The target is UPF0147 protein GF311_01130.

Target sequence: MSTGKEFTEEVKEAFENVEKLLNGMMKDRSVPRNIKRVAQRAIDALHNEEESPGVIASNVIYMVDDLSQDPNIPFHVRTSVYRILSLLENIQD

Starting nanobody, numbered sequentially along the chain: QLQLVESGGGLVQAGGSMRLSCAASRNIGYYPMGWHRQAPGKQRELVAKIRKDSTDYADSVKGRFTISRDNTKNTVYLQMNSLKVEDTAVYYCAATLRGLGKTYWGQGTQVTVSS

This is the structural model for those sequences.
Amino acid sequence: MSTGKEFTEEVKEAFENVEKLLNGMMKDRSVPRNIKRVAQRAIDALHNEEESPGVIASNVIYMVDDLSQDPNIPFHVRTSVYRILSLLENIQD
Amino acid sequence: QLQLVESGGGLVQAGGSMRLSCAASRNIGYYPMGWHRQAPGKQRELVAKIRKDSTDYADSVKGRFTISRDNTKNTVYLQMNSLKVEDTAVYYCAATLRGLGKTYWGQGTQVTVSS
């Protein structure tokens, strides 16, 4: 599949903000290890230089939306998930 | 915005088969996807849904309908076999972001089953 065009400033900013939120989870001692594992995989997906913005966004959305269904997710993580999904939902190729 | 476009509807005789397609405007990965239908004068109802590794069906279509996806084409399908007059409805494709409580809907495609 062809790679997309160079990332726009809006896409770059959205991905930076998503990464900040994910890194916040990684640094937070109250966040369970299984959630941190997902957050790390999402960070890795954000940096996949071989994928288009739409593909990157879709992969991160999939990983993070699944977290929102964990009944034991800490509330502040649920809030961060909501923000991540909001930032990514309109990114497309 | 994620856009969903249904196709494949039309007129079919009872006992016949039809395949509906739902094309997505971008890579959808393993988004929870589903087909709903709304018969004249009735509430919209779930027909089938597909997740990463599972499918679920309404009892009224179980064994007759099959939902599938082809991620290389960003498309979800509904294969409808042994069609009955009561399957007559507008069929809608849907994708849900549960973390946002948001559902994207297609415009619908009419399926009419004649006796």
């Amino acid at each position: 599949m062809s790679t997309g065009k160079e990332f726009t400033e809006e896409v770059k900013e959205a991905f930076e903000n998503v990464e900040k939120l994910l890194n916040g989870m990684m640094k937070d001692r109250s966040v369970p290890r299984n959630i941190k594992r997902v957050a790390q995989r999402a960070i890795d997906a954000l940096h996949n230089e071989e994928e288009s913005p739409g593909v990157i966004a879709s992969n991160v959305i999939y990983m993070v939306d699944d977290l929102s269904q964990d009944p034991n997710i800490p509330f502040h993580v649920r809030t961060s998930v909501y923000r991540i999904l909001s930032l990514l939902e309109n990114i497309q190729d | 915005q994620l856009q969903l476009v249904e196709s494949g509807g039309g007129l079919v005789q009872a006992g016949g088969s039809m395949r509906l397609s739902c094309a997505a405007s971008r890579n959808i990965g393993y988004y929870p996807m589903g087909w709903h239908r709304q018969a004249p004068g009735k509430q919209r109802e779930l027909v089938a849904k597909i997740r990463k590794d599972s499918t679920d069906y309404a009892d009224s279509v179980k064994g007759r309908f099959t939902i599938s996806r082809d991620n290389t084409k960003n498309t979800v399908y509904l294969q409808m076999n042994s069609l009955k007059v009561e399957d007559t409805a507008v069929y809608y494709c849907a994708a849900t972001l549960r973390g946002l409580g948001k559902t994207y809907w297609g415009q619908g495609t009419q399926v009419t089953v004649s006796s």

All structures and outcomes here come from computation, not measurement.

Problem: The binder's K52 touches target Y62, its G99 backbone hydrogen-bonds to target D65 and S68, and its L100 rests against target Y82 and L85. What do K52F, G99K and L100H do to affinity?

Solution: They reduce predicted affinity, so the starting design remains the current lead. No reliable binding pose emerges, and no single mutation can be blamed.

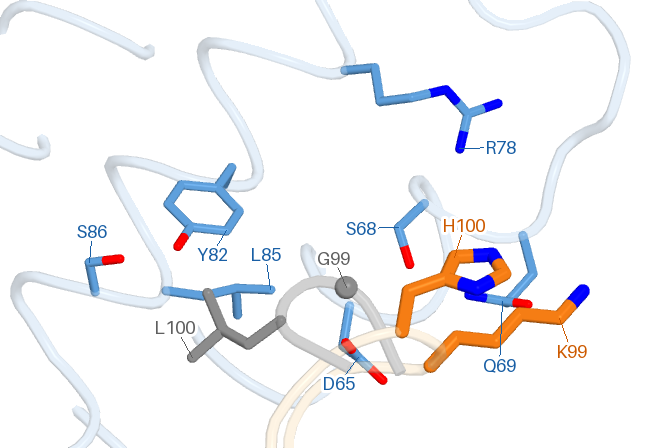
L100H and G99K near target D65, S68, Y82 and L85, with old side chains gray, new ones orange and target residues blue. In every panel, a dashed line is a polar contact in that particular model; the description keeps to bonds found in a majority of the models.

Problem: Binder L97 grazes target I61, D65 and E89. Good or bad for binding: L97M?

Solution: Bad, the prediction says, and the pose is uncertain. Flexible methionine may fit less neatly than branched leucine.

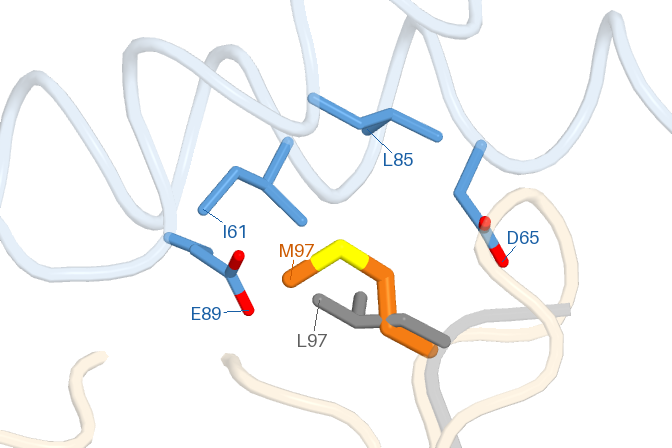
L97M beside target I61, D65, L85 and E89.

Problem: Binder Y30 and K52 lean on target Y62, while binder R98 touches target Q69 and bonds through its backbone to D65. Gain, loss or no change from Y30F, K52R and R98Q?

Solution: A large predicted gain, making this variant the current lead. F30 and R52 still touch Y62, and Q98 keeps the backbone bond. Binder L97 settles against target I61 and D65. Closer packing may outweigh R52's approach to the like-charged target R41, but the credit cannot be divided among the mutations.

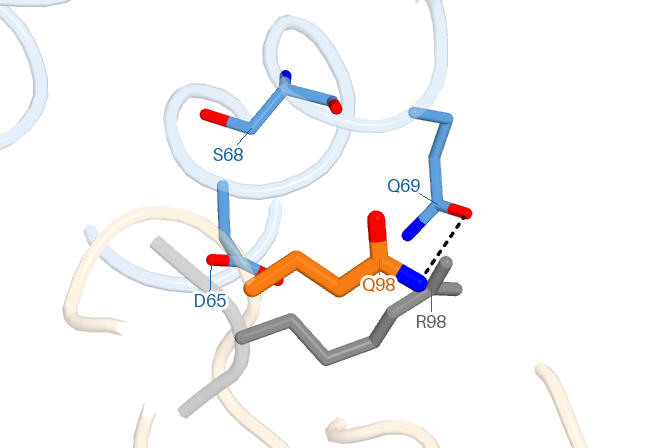
R98Q beside target D65, S68 and Q69.

Problem: In CDR3, G99 bonds to target D65, and L100 contacts target Y82 and L85. Do G99A and L100I strengthen the binder's hold?

Solution: No, predicted binding gets much weaker, with no dependable pose. This loop may tolerate little change in shape.

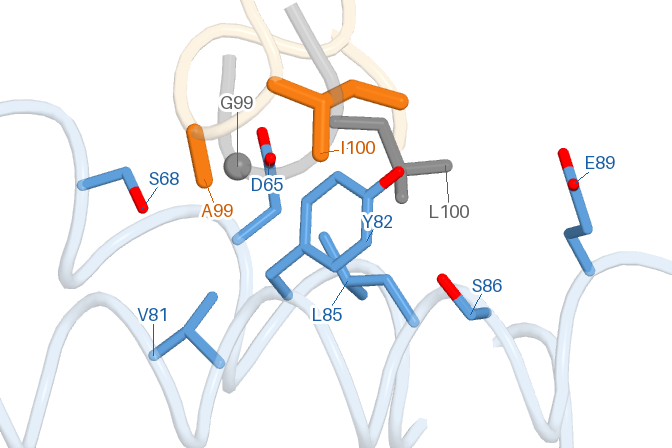
G99A and L100I near target D65, S68, Y82 and L85.

Problem: R51, in CDR2, forms a salt bridge with target D66. How does R51Y look for binding?

Solution: Poor; modelled binding deteriorates sharply and the pose is unresolved. Neutral tyrosine cannot make that salt bridge, which probably explains the loss.

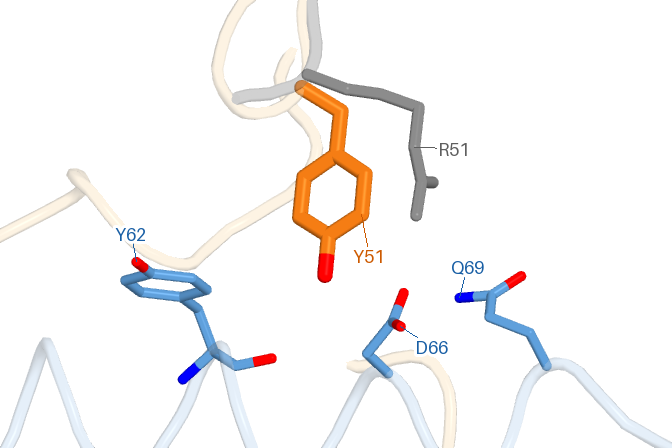
R51Y beside target Y62, D66 and Q69.

Problem: Back at binder G99 and L100, which meet target D65, Y82 and L85, what do G99R and L100M do to affinity?

Solution: They greatly reduce predicted affinity. The binder lands elsewhere, with R99 against target K5, F7 and E49, and M100 against target F7, K12 and F15. The original site may lack room for arginine.

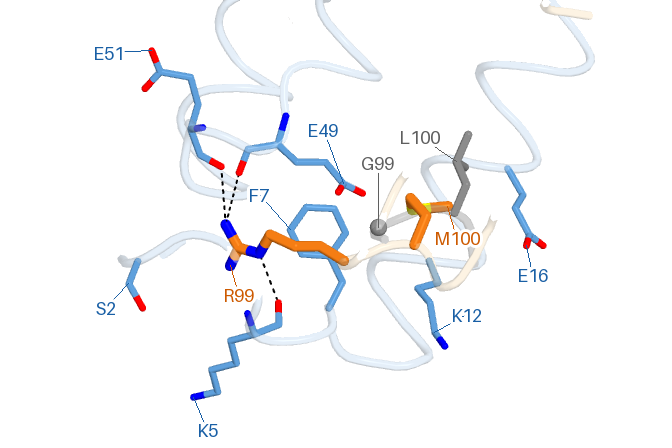
G99R and L100M near target K5, F7, K12 and E49.

Problem: In CDR1, F30 touches target Y62, and Y31 lies against target S58 and I61. Good or bad for binding: F30M with Y31L?

Solution: Very bad in the prediction, which finds no convincing pose. Removing both rings may sacrifice flat surfaces that suit the target's helix.

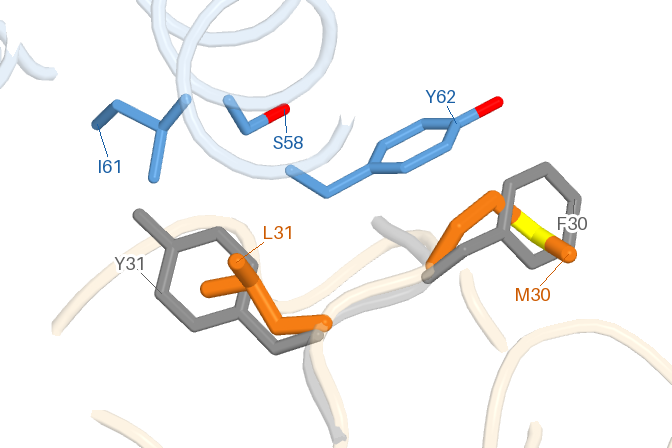
F30M and Y31L near target S58, I61 and Y62.

Problem: Binder Y31 contacts target S58 and I61, and the binder's Q98 backbone bonds to target D65. Gain, loss or no change from Y31R and Q98R?

Solution: A large computed loss, without a trustworthy pose. The starting design accommodates R98, so suspicion falls on placing R31's charge beside hydrophobic I61.

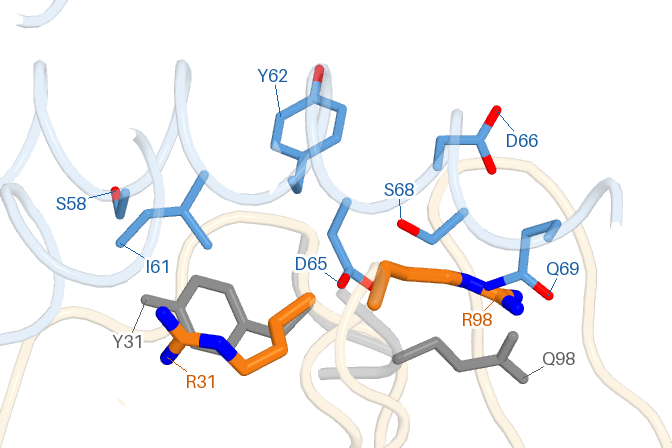
Y31R and Q98R near target S58, I61, D65 and Q69.

Problem: P32, in CDR1, makes no consistent contact with the target. Does P32V strengthen the binder's hold?

Solution: Yes, it strengthens predicted binding and becomes the current lead. V32 has no consistent contact either, but the pose shifts. Binder R26 gains a salt bridge to target E89 and a hydrogen bond to N90, while binder N27 trades packing against target G54 and V55 for a hydrogen bond to S58. Removing proline's backbone constraint may let the loop resettle.

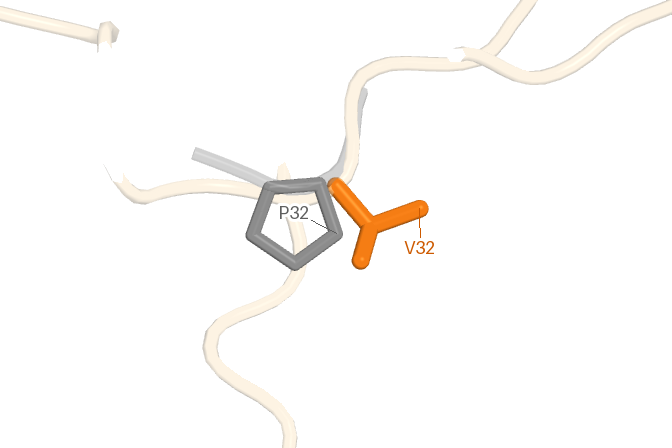
P32V, with no target residue close enough to draw.

Problem: Binder N27 hydrogen-bonds to target S58, and binder Y104 both touches and hydrogen-bonds to target E89. How do N27Y and Y104N look for binding?

Solution: Poor; expected binding falls steeply and the pose is unclear. Tyrosine may be too bulky at 27, or asparagine too short at 104.

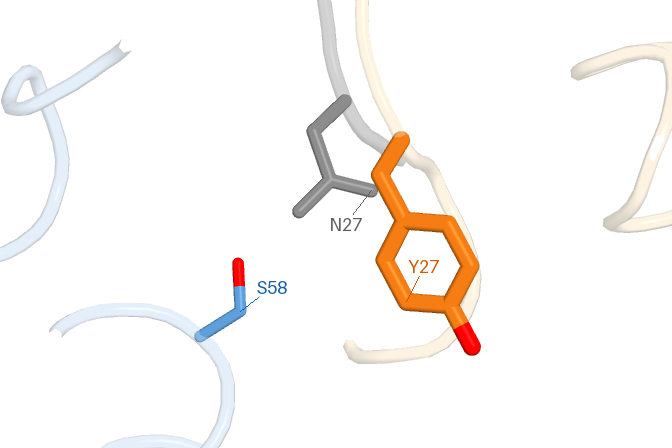
N27Y beside target S58.

Problem: Binder F30 now sits against target S58 and I61, and binder R51 forms salt bridges with target D65 and D66. What do F30Y and R51I do to affinity?

Solution: They cut predicted affinity heavily, leaving no reliable pose. Given R51Y, the lost charge seems the likelier cause, though the added hydroxyl at 30 could contribute.

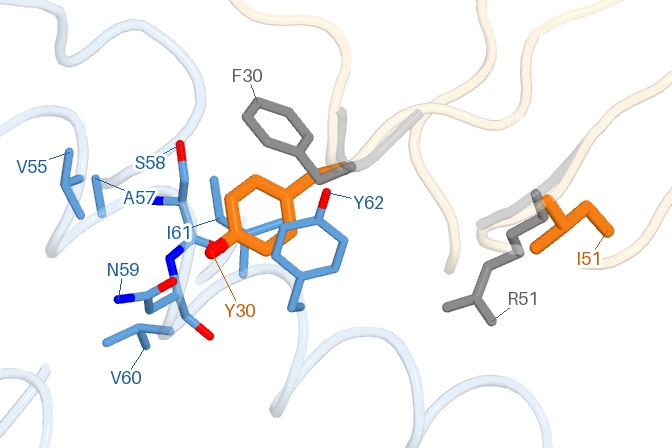
F30Y and R51I near target S58, I61 and Y62.

Problem: The binder's G29 backbone hydrogen-bonds to target Y62, and its Q98 to target Q69. Good or bad for binding: G29V with Q98R?

Solution: Good, by prediction, and this variant becomes the current lead. V29 only brushes target S58, whereas R98 forms salt bridges with target D65 and D66 and lies against Q69. Binder R52 gives up its own bridge to D66, and binder R51 gains contact with Y62. Arginine at 98 plausibly suits the acidic patch in this pose, although V29 may also help.

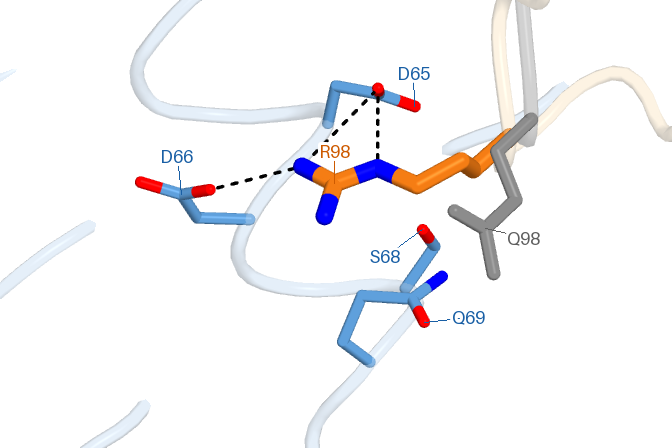
Q98R beside target D65, D66, S68 and Q69.

Problem: Binder R52 touches and hydrogen-bonds to target Y62, and the binder's G99 backbone bonds to target D65 and S68. Do R52K and G99L strengthen the hold?

Solution: No, modelled binding gets far weaker, with no settled pose. K52 is present in the starting design, so crowding by L99 is the stronger suspect.

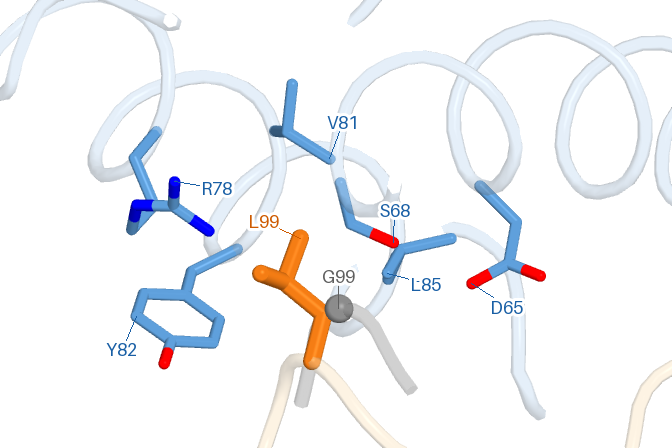
G99L near target D65, S68, Y82 and L85.

Problem: Binder L100 nestles against target Y82, L85 and S86. How does L100I alone look for binding?

Solution: Poor; predicted binding drops sharply and the binder cannot be placed reliably. Both side chains are hydrophobic and equal in size, so branching next to the backbone probably spoils the fit.

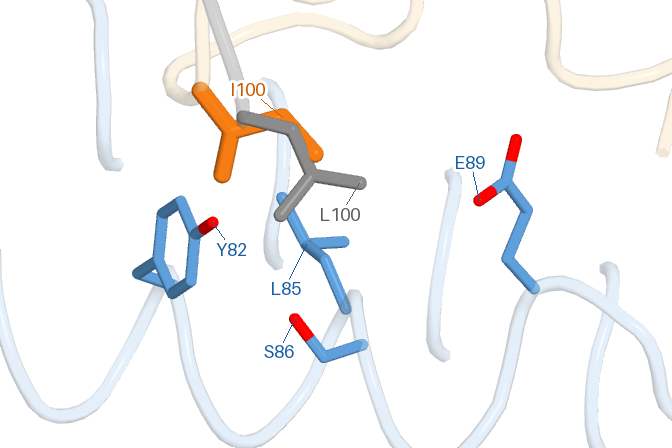
L100I beside target Y82, L85 and S86.

Problem: Binder F30 contacts target S58 and I61, binder R98 pairs with target D65 and D66, and binder G99 bonds to target D65 and S68. Gain, loss or no change from F30W, R98E and G99K?

Solution: A large predicted loss. The binder relocates, putting W30 against target H47, N48 and E50, while E98 and K99 bond to target E49. Repulsion between E98 and the acidic patch, or added bulk at 30 and 99, could disfavor the original site.

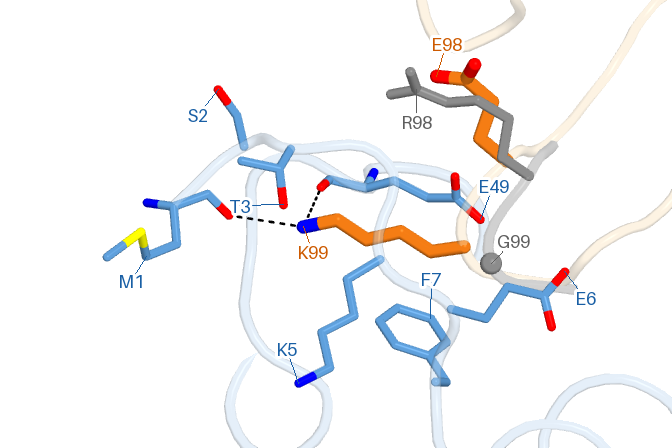
G99K and R98E near target S2, F7 and E49.

Problem: Binder R51 and R52 both hydrogen-bond to target Y62, and R51 also pairs with target D66. What do R51A and R52D do to affinity?

Solution: They strongly reduce computed affinity, and no clear pose remains. Removing both positive charges and adding a negative one near D66 probably works against this acidic surface.

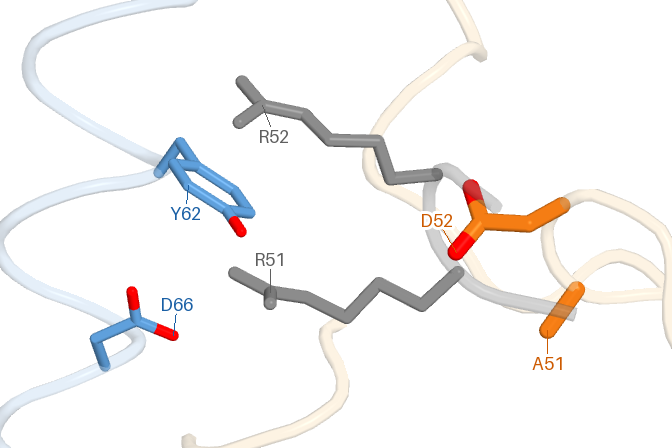
R51A and R52D beside target Y62 and D66.

The best design overall carries G29V, Y30F, P32V and K52R, with position 98 back at its original arginine. It is predicted to bind far better than the starting nanobody.

Final sequence: QLQLVESGGGLVQAGGSMRLSCAASRNIVFYVMGWHRQAPGKQRELVAKIRRDSTDYADSVKGRFTISRDNTKNTVYLQMNSLKVEDTAVYYCAATLRGLGKTYWGQGTQVTVSS

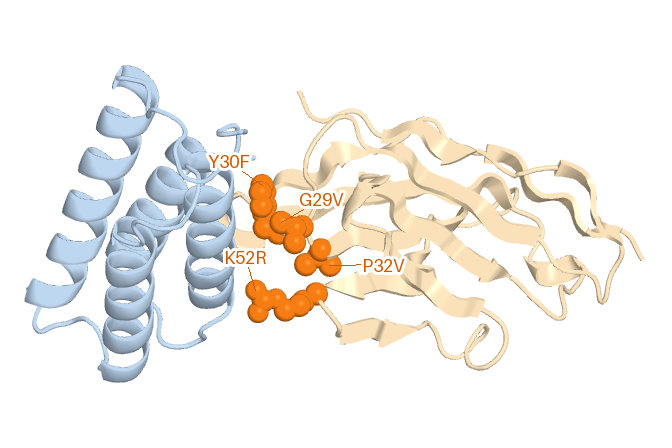
The final complex, with the target pale blue, the binder pale orange and side chains that differ from the start as orange spheres.

The predictions favor positive charge facing target D65 and D66, supplied by binder R51 and, in the final pose, R98, with binder R52 against target Y62. The evidence is firmer for R51, since glutamine at 98 also appears in improved variants. In CDR3 they favor leucine at 97, glycine at 99 with its backbone bonded to target D65 and S68, and leucine at 100 against target Y82, L85 and S86.

In CDR1, the favored combination has N27 bonding to target S58, F30 against target S58 and I61, tyrosine at 31 and valine rather than proline at 32. Binder R26, Y31, K102 and Y104 surround target E89 with positive charges and hydrogen-bond donors, though none is tested alone.

The predictions argue against removing R51's charge or making even conservative swaps such as L97M and L100I. Variants that add a side chain at binder position 99, strip the CDR1 rings or put an acid at 52 or 98 also fare badly, always alongside other mutations.